The target was a DUF2218 domain-containing protein from Parapedobacter.

Target sequence: MKKSISIIQTQAASSYIGKLCRHFRHKTEATYTPTTGRAIFPFGTCEMIAKPDQLVFDITASNAEDIEKIKGVLVRHLLKFSYKEELIIEWQDDMASSTD

Starting minibinder sequence: MSEVDREFDRHYRRALRRAKRRGNKRFIRQLRRYRRHYRRGRRAGKSESDLRNKLNSFKLFTRYYFREHKGKGEKDDIFGNQ

Modelled complex:
Amino acid sequence: MKKSISIIQTQAASSYIGKLCRHFRHKTEATYTPTTGRAIFPFGTCEMIAKPDQLVFDITASNAEDIEKIKGVLVRHLLKFSYKEELIIEWQDDMASSTD
Amino acid sequence: MSEVDREFDRHYRRALRRAKRRGNKRFIRQLRRYRRHYRRGRRAGKSESDLRNKLNSFKLFTRYYFREHKGKGEKDDIFGNQ
């Protein structure tokens, strides 16, 4: 299993989680609370956490190609929803390395 | 100058030129923020691996920023792939 984590500085994390999960549930399983989210894609899973000043994505997939696919889905949609602010979206790949 | 720095600068300059041709002031501001964040990382002594992660993230951002303005419907599904 491969993992990647993004920690994004924002005051609007809960709002983004809701928007993302409501959008994703048109095609896949996606659930959320005010502080958490989870989306299950055919190619992997995204866990989301809302902190007061951070949005955390923790993604998991079988291989690097699917990790990149999830990143693309998240980045594309977050850019649409974050039109009022200019986010820095950076990924830390394979930091756990427990399975490799 | 390291290879990752040269790659970042080349990619940044290419993206900035495209953004300026389109008059996209918001995108220009975002590109400058990514470059500033990268340069802070270099000054702070981040590893070459960390800086490559920053470069890869920047490439991903620019790729999907340009795709969000597509008028053709071939990639309209939620996963962005067909």

All structures and binding outcomes here were predicted by computation, and none was measured.

The first mutant was Y64->Q + R67->I, both in helix 3 of the binder. Y64 had rested against target G72 and R76, while R67 had no lasting contact with the target. Predicted affinity was higher than for the starting design, and this mutant became the parent, the best design so far. Q64 kept both neighbours, added target V75 and hydrogen-bonded to R76, which I67 only grazed. The binder also shifted, bringing its E68 against target R76 and taking its F79 off target P42 and F43. The new hydrogen bond may have helped, but neither mutation was tested alone.

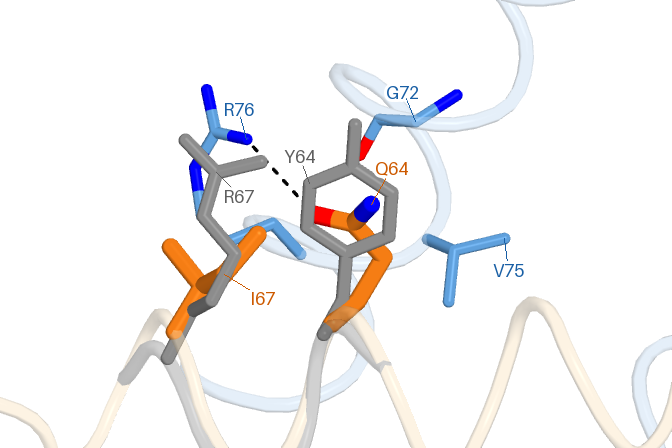
Y64->Q + R67->I beside target G72, V75 and R76, with old side chains in gray, new ones in orange and target residues in blue. Here and below, any dashes link polar atoms that lie close in one sampled model; only those that persist from model to model count as bonds in the text.

Q30->Y + R33->I changed helix 2, where Q30 had leaned on target E86 and R33 had hydrogen-bonded to its backbone. I read the prediction as a non-event for binding, and the parent stayed. Y30 touched target L79, E86 and L87 and bonded to the L87 backbone, while I33 lay against E86 and I88. Binder R26 gained a salt bridge to target E86 but lost its bond to the Y83 backbone. The added packing perhaps just offset the backbone bonds given up.

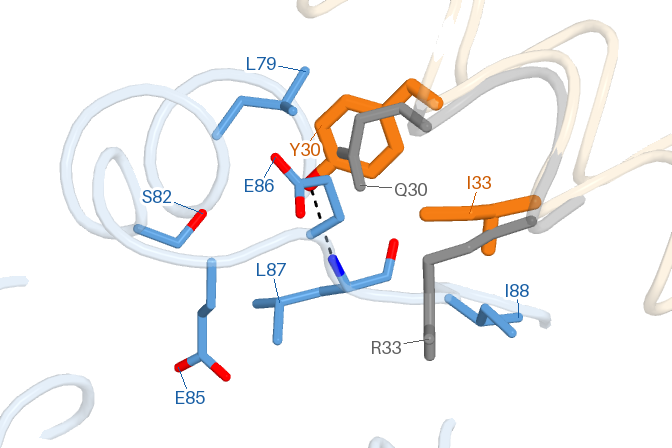
Q30->Y + R33->I with target L79, E86, L87 and I88.

R26->K + Y34->Q also fell in helix 2. R26 had hydrogen-bonded to the target backbone at S82, Y83 and E85 and touched Y83 and E86. Y34 had met target I88 and bonded to the I89 backbone. The pair yielded a binder predicted to grip less firmly than the parent, and it was dropped. K26 and Q34 kept only their packing against Y83 and I88, and binder R33 lost its backbone bond too. Lysine preserves the charge but lacks arginine's broad array of donors, and glutamine is shorter than tyrosine, so either could have been responsible.

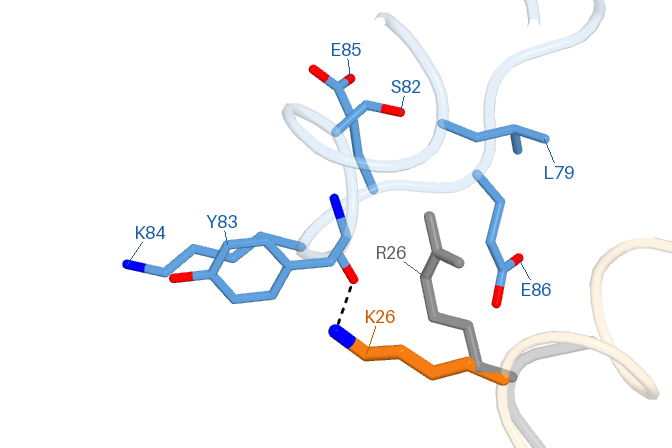
R26->K with target L79 and the loop from S82 to E86.

N53->Q lengthened a helix 3 side chain that had only brushed target W91 and Q92. With this mutation, the complex was expected to be about as stable as before, so the parent was retained. Q53 settled against target Q92 and hydrogen-bonded to the D93 backbone. A polar bond at the edge of the site may be worth little more than the bonds to water it replaces.

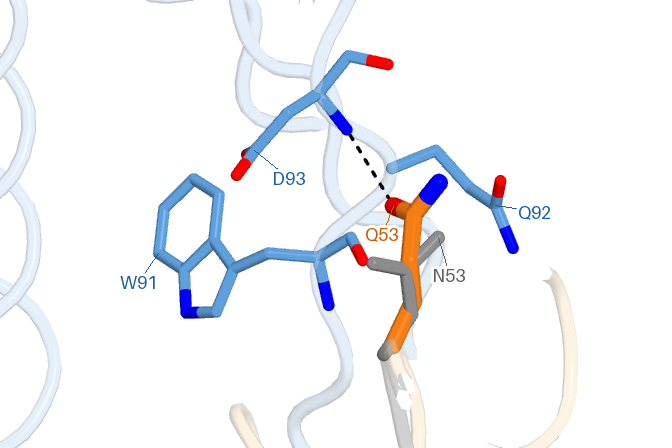
N53->Q near target W91, Q92 and D93.

R13->Y + Q64->E paired a helix 1 position that had no stable target contact with the glutamine that lay on target G72, V75 and R76 and bonded to R76. Computed affinity was similar to the parent's, and neither mutation was kept. Y13 did not engage the target either. E64 held the same neighbours and formed a salt bridge with R76, which apparently offered no advantage over the neutral hydrogen bond.

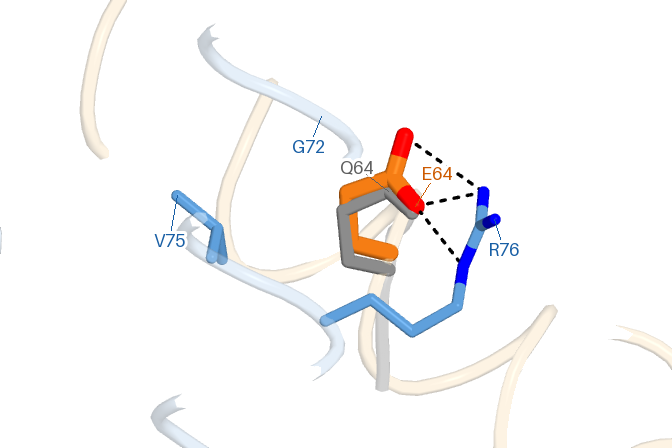
Q64->E with target G72, V75 and R76.

D50->N removed a charge in helix 3, where the aspartate had skimmed target Q92. As I saw it, the modelled binding hardly changed, and the parent stood. N50 made no persistent target contact, which suggested that the position contributed little. Farther away, binder I78 picked up target H23, F24 and K27 without evident benefit.

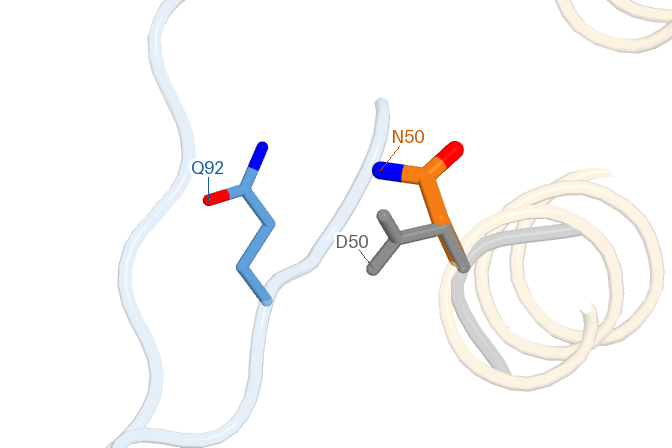
D50->N near target Q92.

D50->L put a hydrophobic side chain at the same spot beside target Q92. The resulting binder was predicted to hold on about as firmly as the parent and was not carried forward. L50 also failed to settle on the target. With acid, amide and hydrocarbon faring alike, this position probably lay too far out to matter.

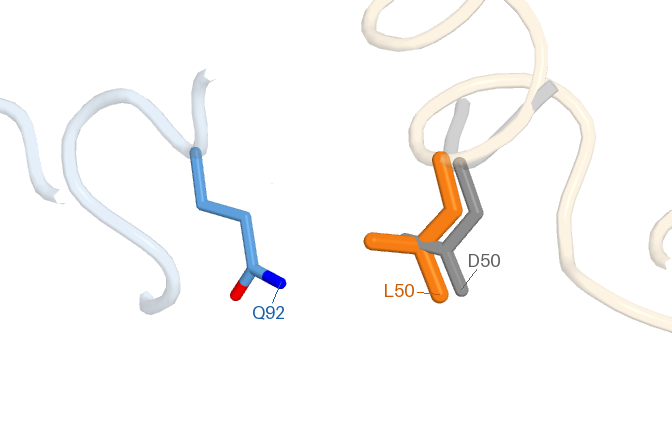
D50->L near target Q92.

R26->W + R29->Y replaced two helix 2 arginines with aromatics. R26 had bonded to the target backbone at S82, Y83 and E85, and R29 had lain against target E86 in a salt bridge. With both mutations, the modelled complex was far less stable, and the parent remained. The binder moved, W26 made only glancing contact with target L79, Y83, E85 and E86, and Y29 touched E86 without pairing its charge. The rings probably could not replace the polar hold on this loop, though the cost of each was not separated.

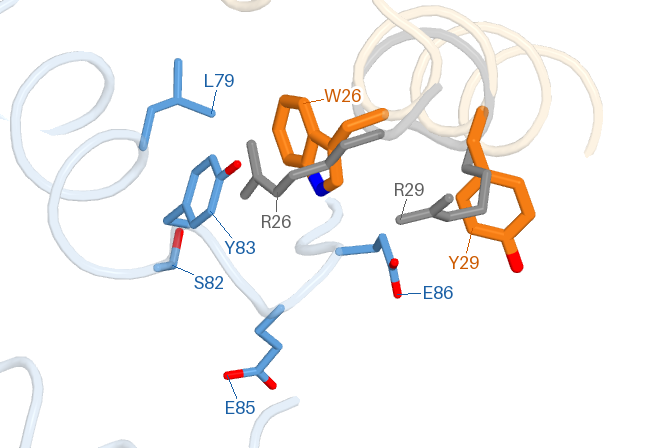
R26->W + R29->Y with target L79, S82, Y83, E85 and E86.

L60->I altered the branching of a helix 3 residue that sat against target K71 and V75. Predicted affinity came out close to the parent's, and leucine stayed. I60 kept both contacts, so either aliphatic shape seemed to fit. Nearby, target R76 traded its hydrogen bond with binder Q64 for a salt bridge with binder E68.

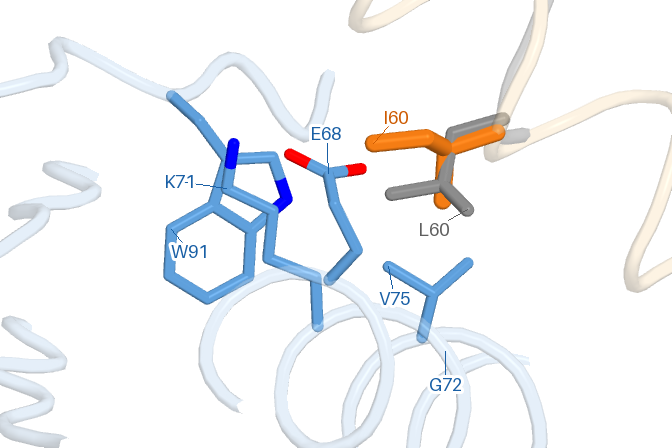
L60->I with target K71, G72, V75 and W91.

Y34->V + F61->Y spanned helices 2 and 3. Y34 had contacted target I88 and bonded to the I89 backbone, and F61 had rested on target L79. I took the prediction as a loss for binding, and the mutant was set aside. Y61 still met L79, but V34 no longer reached the target, and binder R29 lost its packing against target E86. Removing Y34 was the likelier cause, in line with the earlier mutant containing Y34->Q, although it was never changed alone.

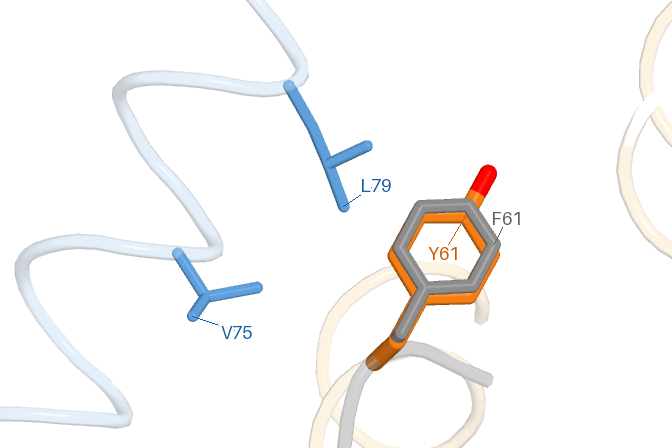
F61->Y with target V75 and L79.

E68->W placed a large aromatic in helix 3, where the glutamate had lain against target R76 and K80. This gave a binder whose computed grip roughly matched the parent's, and it was not adopted. W68 touched the same two residues, the binder shifted, and its K54 gained packing against target E90. The extra bulk seemed to find no new surface to use.

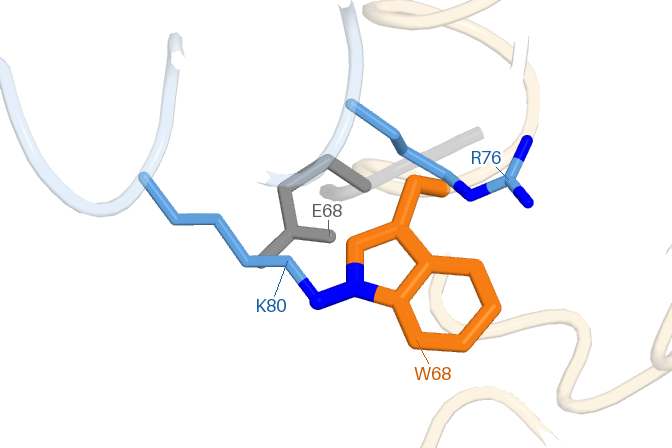
E68->W with target R76 and K80.

E68->L put a smaller hydrophobic residue in place of that same glutamate by target R76 and K80. Once the binder acquired it, the complex was predicted to be more stable, and this mutant became the parent. L68 kept both neighbours and added target L79, while binder I78 gained target H23, F24 and K27. Leucine probably fitted against L79 and the hydrocarbon stems of the basic residues in a way that glutamate and tryptophan did not. The I78 contacts were a weaker explanation, having also appeared with D50->N.

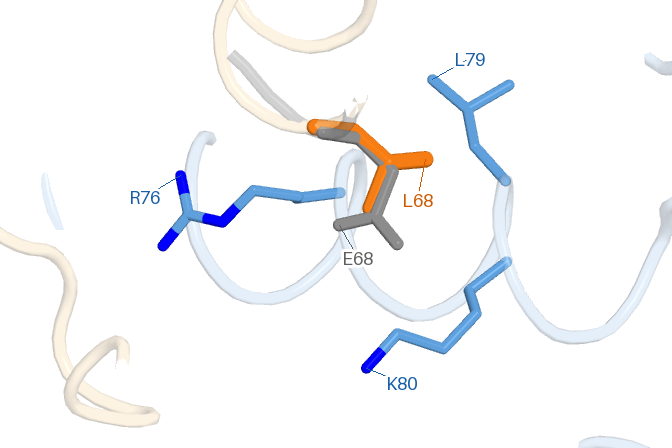
E68->L with target R76, L79 and K80.

Q30->L exchanged the helix 2 amide beside target E86 for an aliphatic side chain. Computed affinity was higher than the parent's, and the mutation was carried forward. L30 itself still touched only E86. However, binder R33 now lay against target E86 and I88, and binder R26 gained a backbone bond to target L79 while losing the one to Y83. The benefit may have come from seating these neighbours better, since the contacts of L30 alone did not explain it.

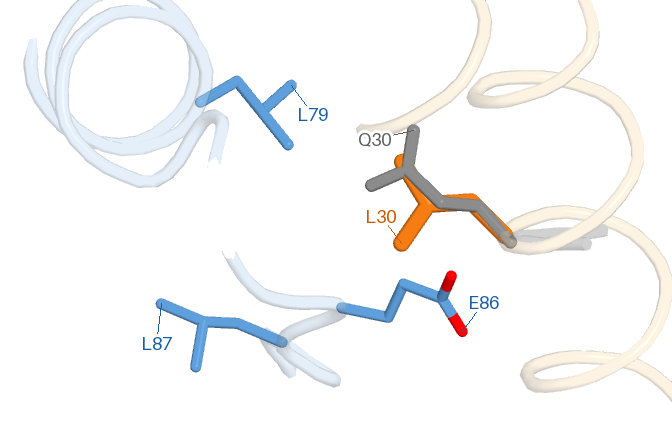
Q30->L with target L79, E86 and L87.

S57->H + I78->S changed helix 3 and the binder's tail loop. S57 had touched target E90 and bonded to the W91 backbone, while I78 had nestled against target H23, F24 and K27. To my eye the prediction was a heavy loss for binding, and the parent was kept. H57 preserved the serine's contacts and added packing against W91, whereas S78 scarcely reached K27. Uncovering the largely aromatic patch under I78 was the more plausible cause, though a cost from histidine could not be excluded.

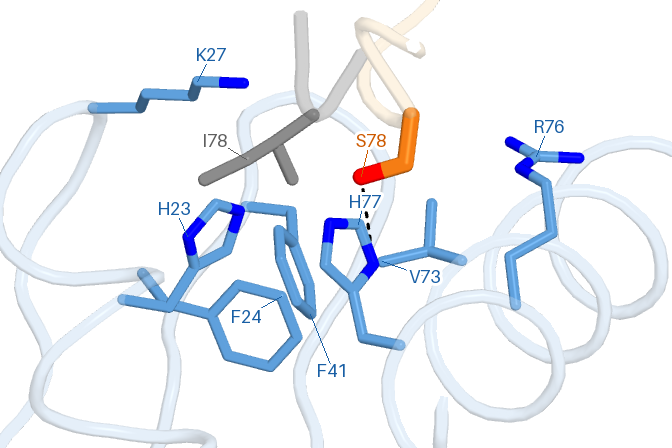
I78->S with target H23, F24, K27 and their neighbours.

L30->M offered a longer, more flexible side chain where leucine had met target E86. It produced a binder expected to grip about as firmly as the parent, so leucine remained. M30 kept the E86 contact, although binder R26 lost its bond to target L79 and binder F79 lost target F41. Either nonaromatic hydrophobic residue appeared to serve here.

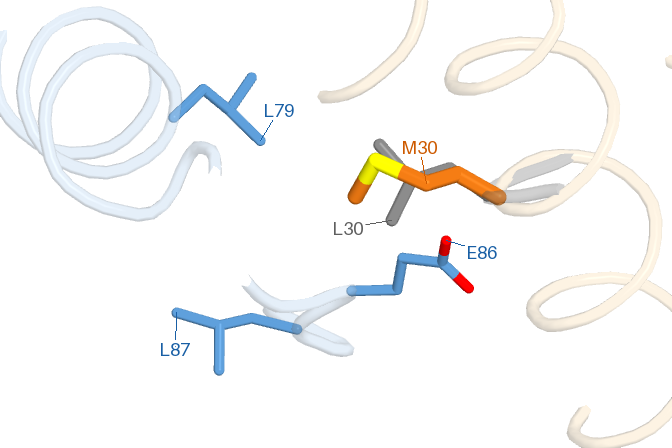
L30->M with target L79, E86 and L87.

K54->T + Q82->D changed a helix 3 lysine that had formed a salt bridge with target E90, along with the binder's C-terminal residue, which had no regular target partner. With these mutations, the computed stability of the complex was about unchanged, and the parent stayed. T54 touched and hydrogen-bonded to E90, and D82 formed a salt bridge with target K80. Among other changes, binder I78 left target F24 and K27 for P42, which binder F79 released. Gains and losses may have cancelled.

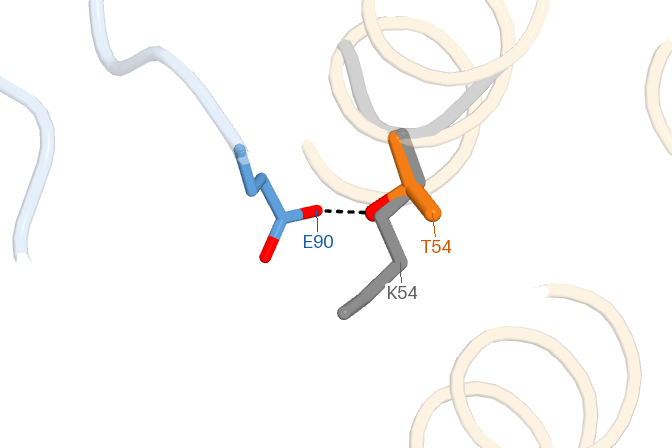
K54->T with target E90.

The best design overall carried Q30->L + Y64->Q + R67->I + E68->L. It was predicted to bind far better than the starting design, and its interface was modelled with confidence.

Final sequence: MSEVDREFDRHYRRALRRAKRRGNKRFIRLLRRYRRHYRRGRRAGKSESDLRNKLNSFKLFTRQYFILHKGKGEKDDIFGNQ

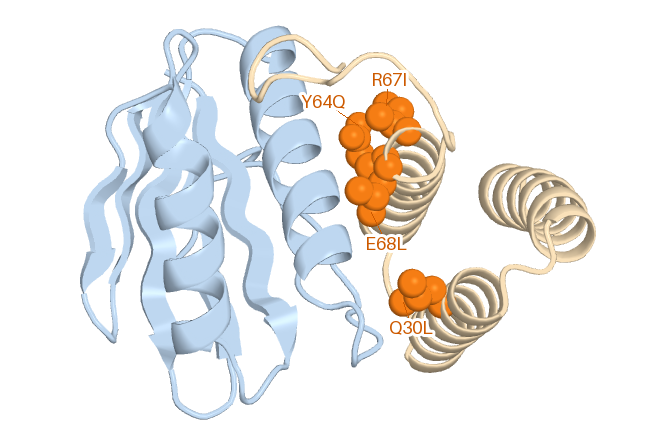
The whole final complex, with the target in pale blue, the binder in pale orange and the side chains that differ from the start as orange spheres.

Overall, the predictions favored a polar hold on the target's stretch from S82 to W91, much of it directed at backbone. Binder R26, R33, Y34 and S57 supplied those backbone bonds, R29 paired with target E86, and H37 and K54 engaged target E90. Among these polar residues, leucine or methionine suited binder position 30.

Along the target helix from K71 to K80, the predictions favored mostly hydrophobic packing: leucine or isoleucine at binder position 60, the retained F61, and leucine over glutamate or tryptophan at 68. Glutamine or glutamate at 64, alongside I67, gave target R76 a polar partner. In the binder's tail, hydrophobic I78 and F79 covered the target surface around F24, F41 and F43.

The changes to avoid, each inferred from double mutants, were replacing binder R26, especially with aromatics at both 26 and 29, shortening Y34, and making I78 small and polar. Mutations at peripheral binder positions 50 and 53, and mutants that added salt bridges, brought no predicted gain.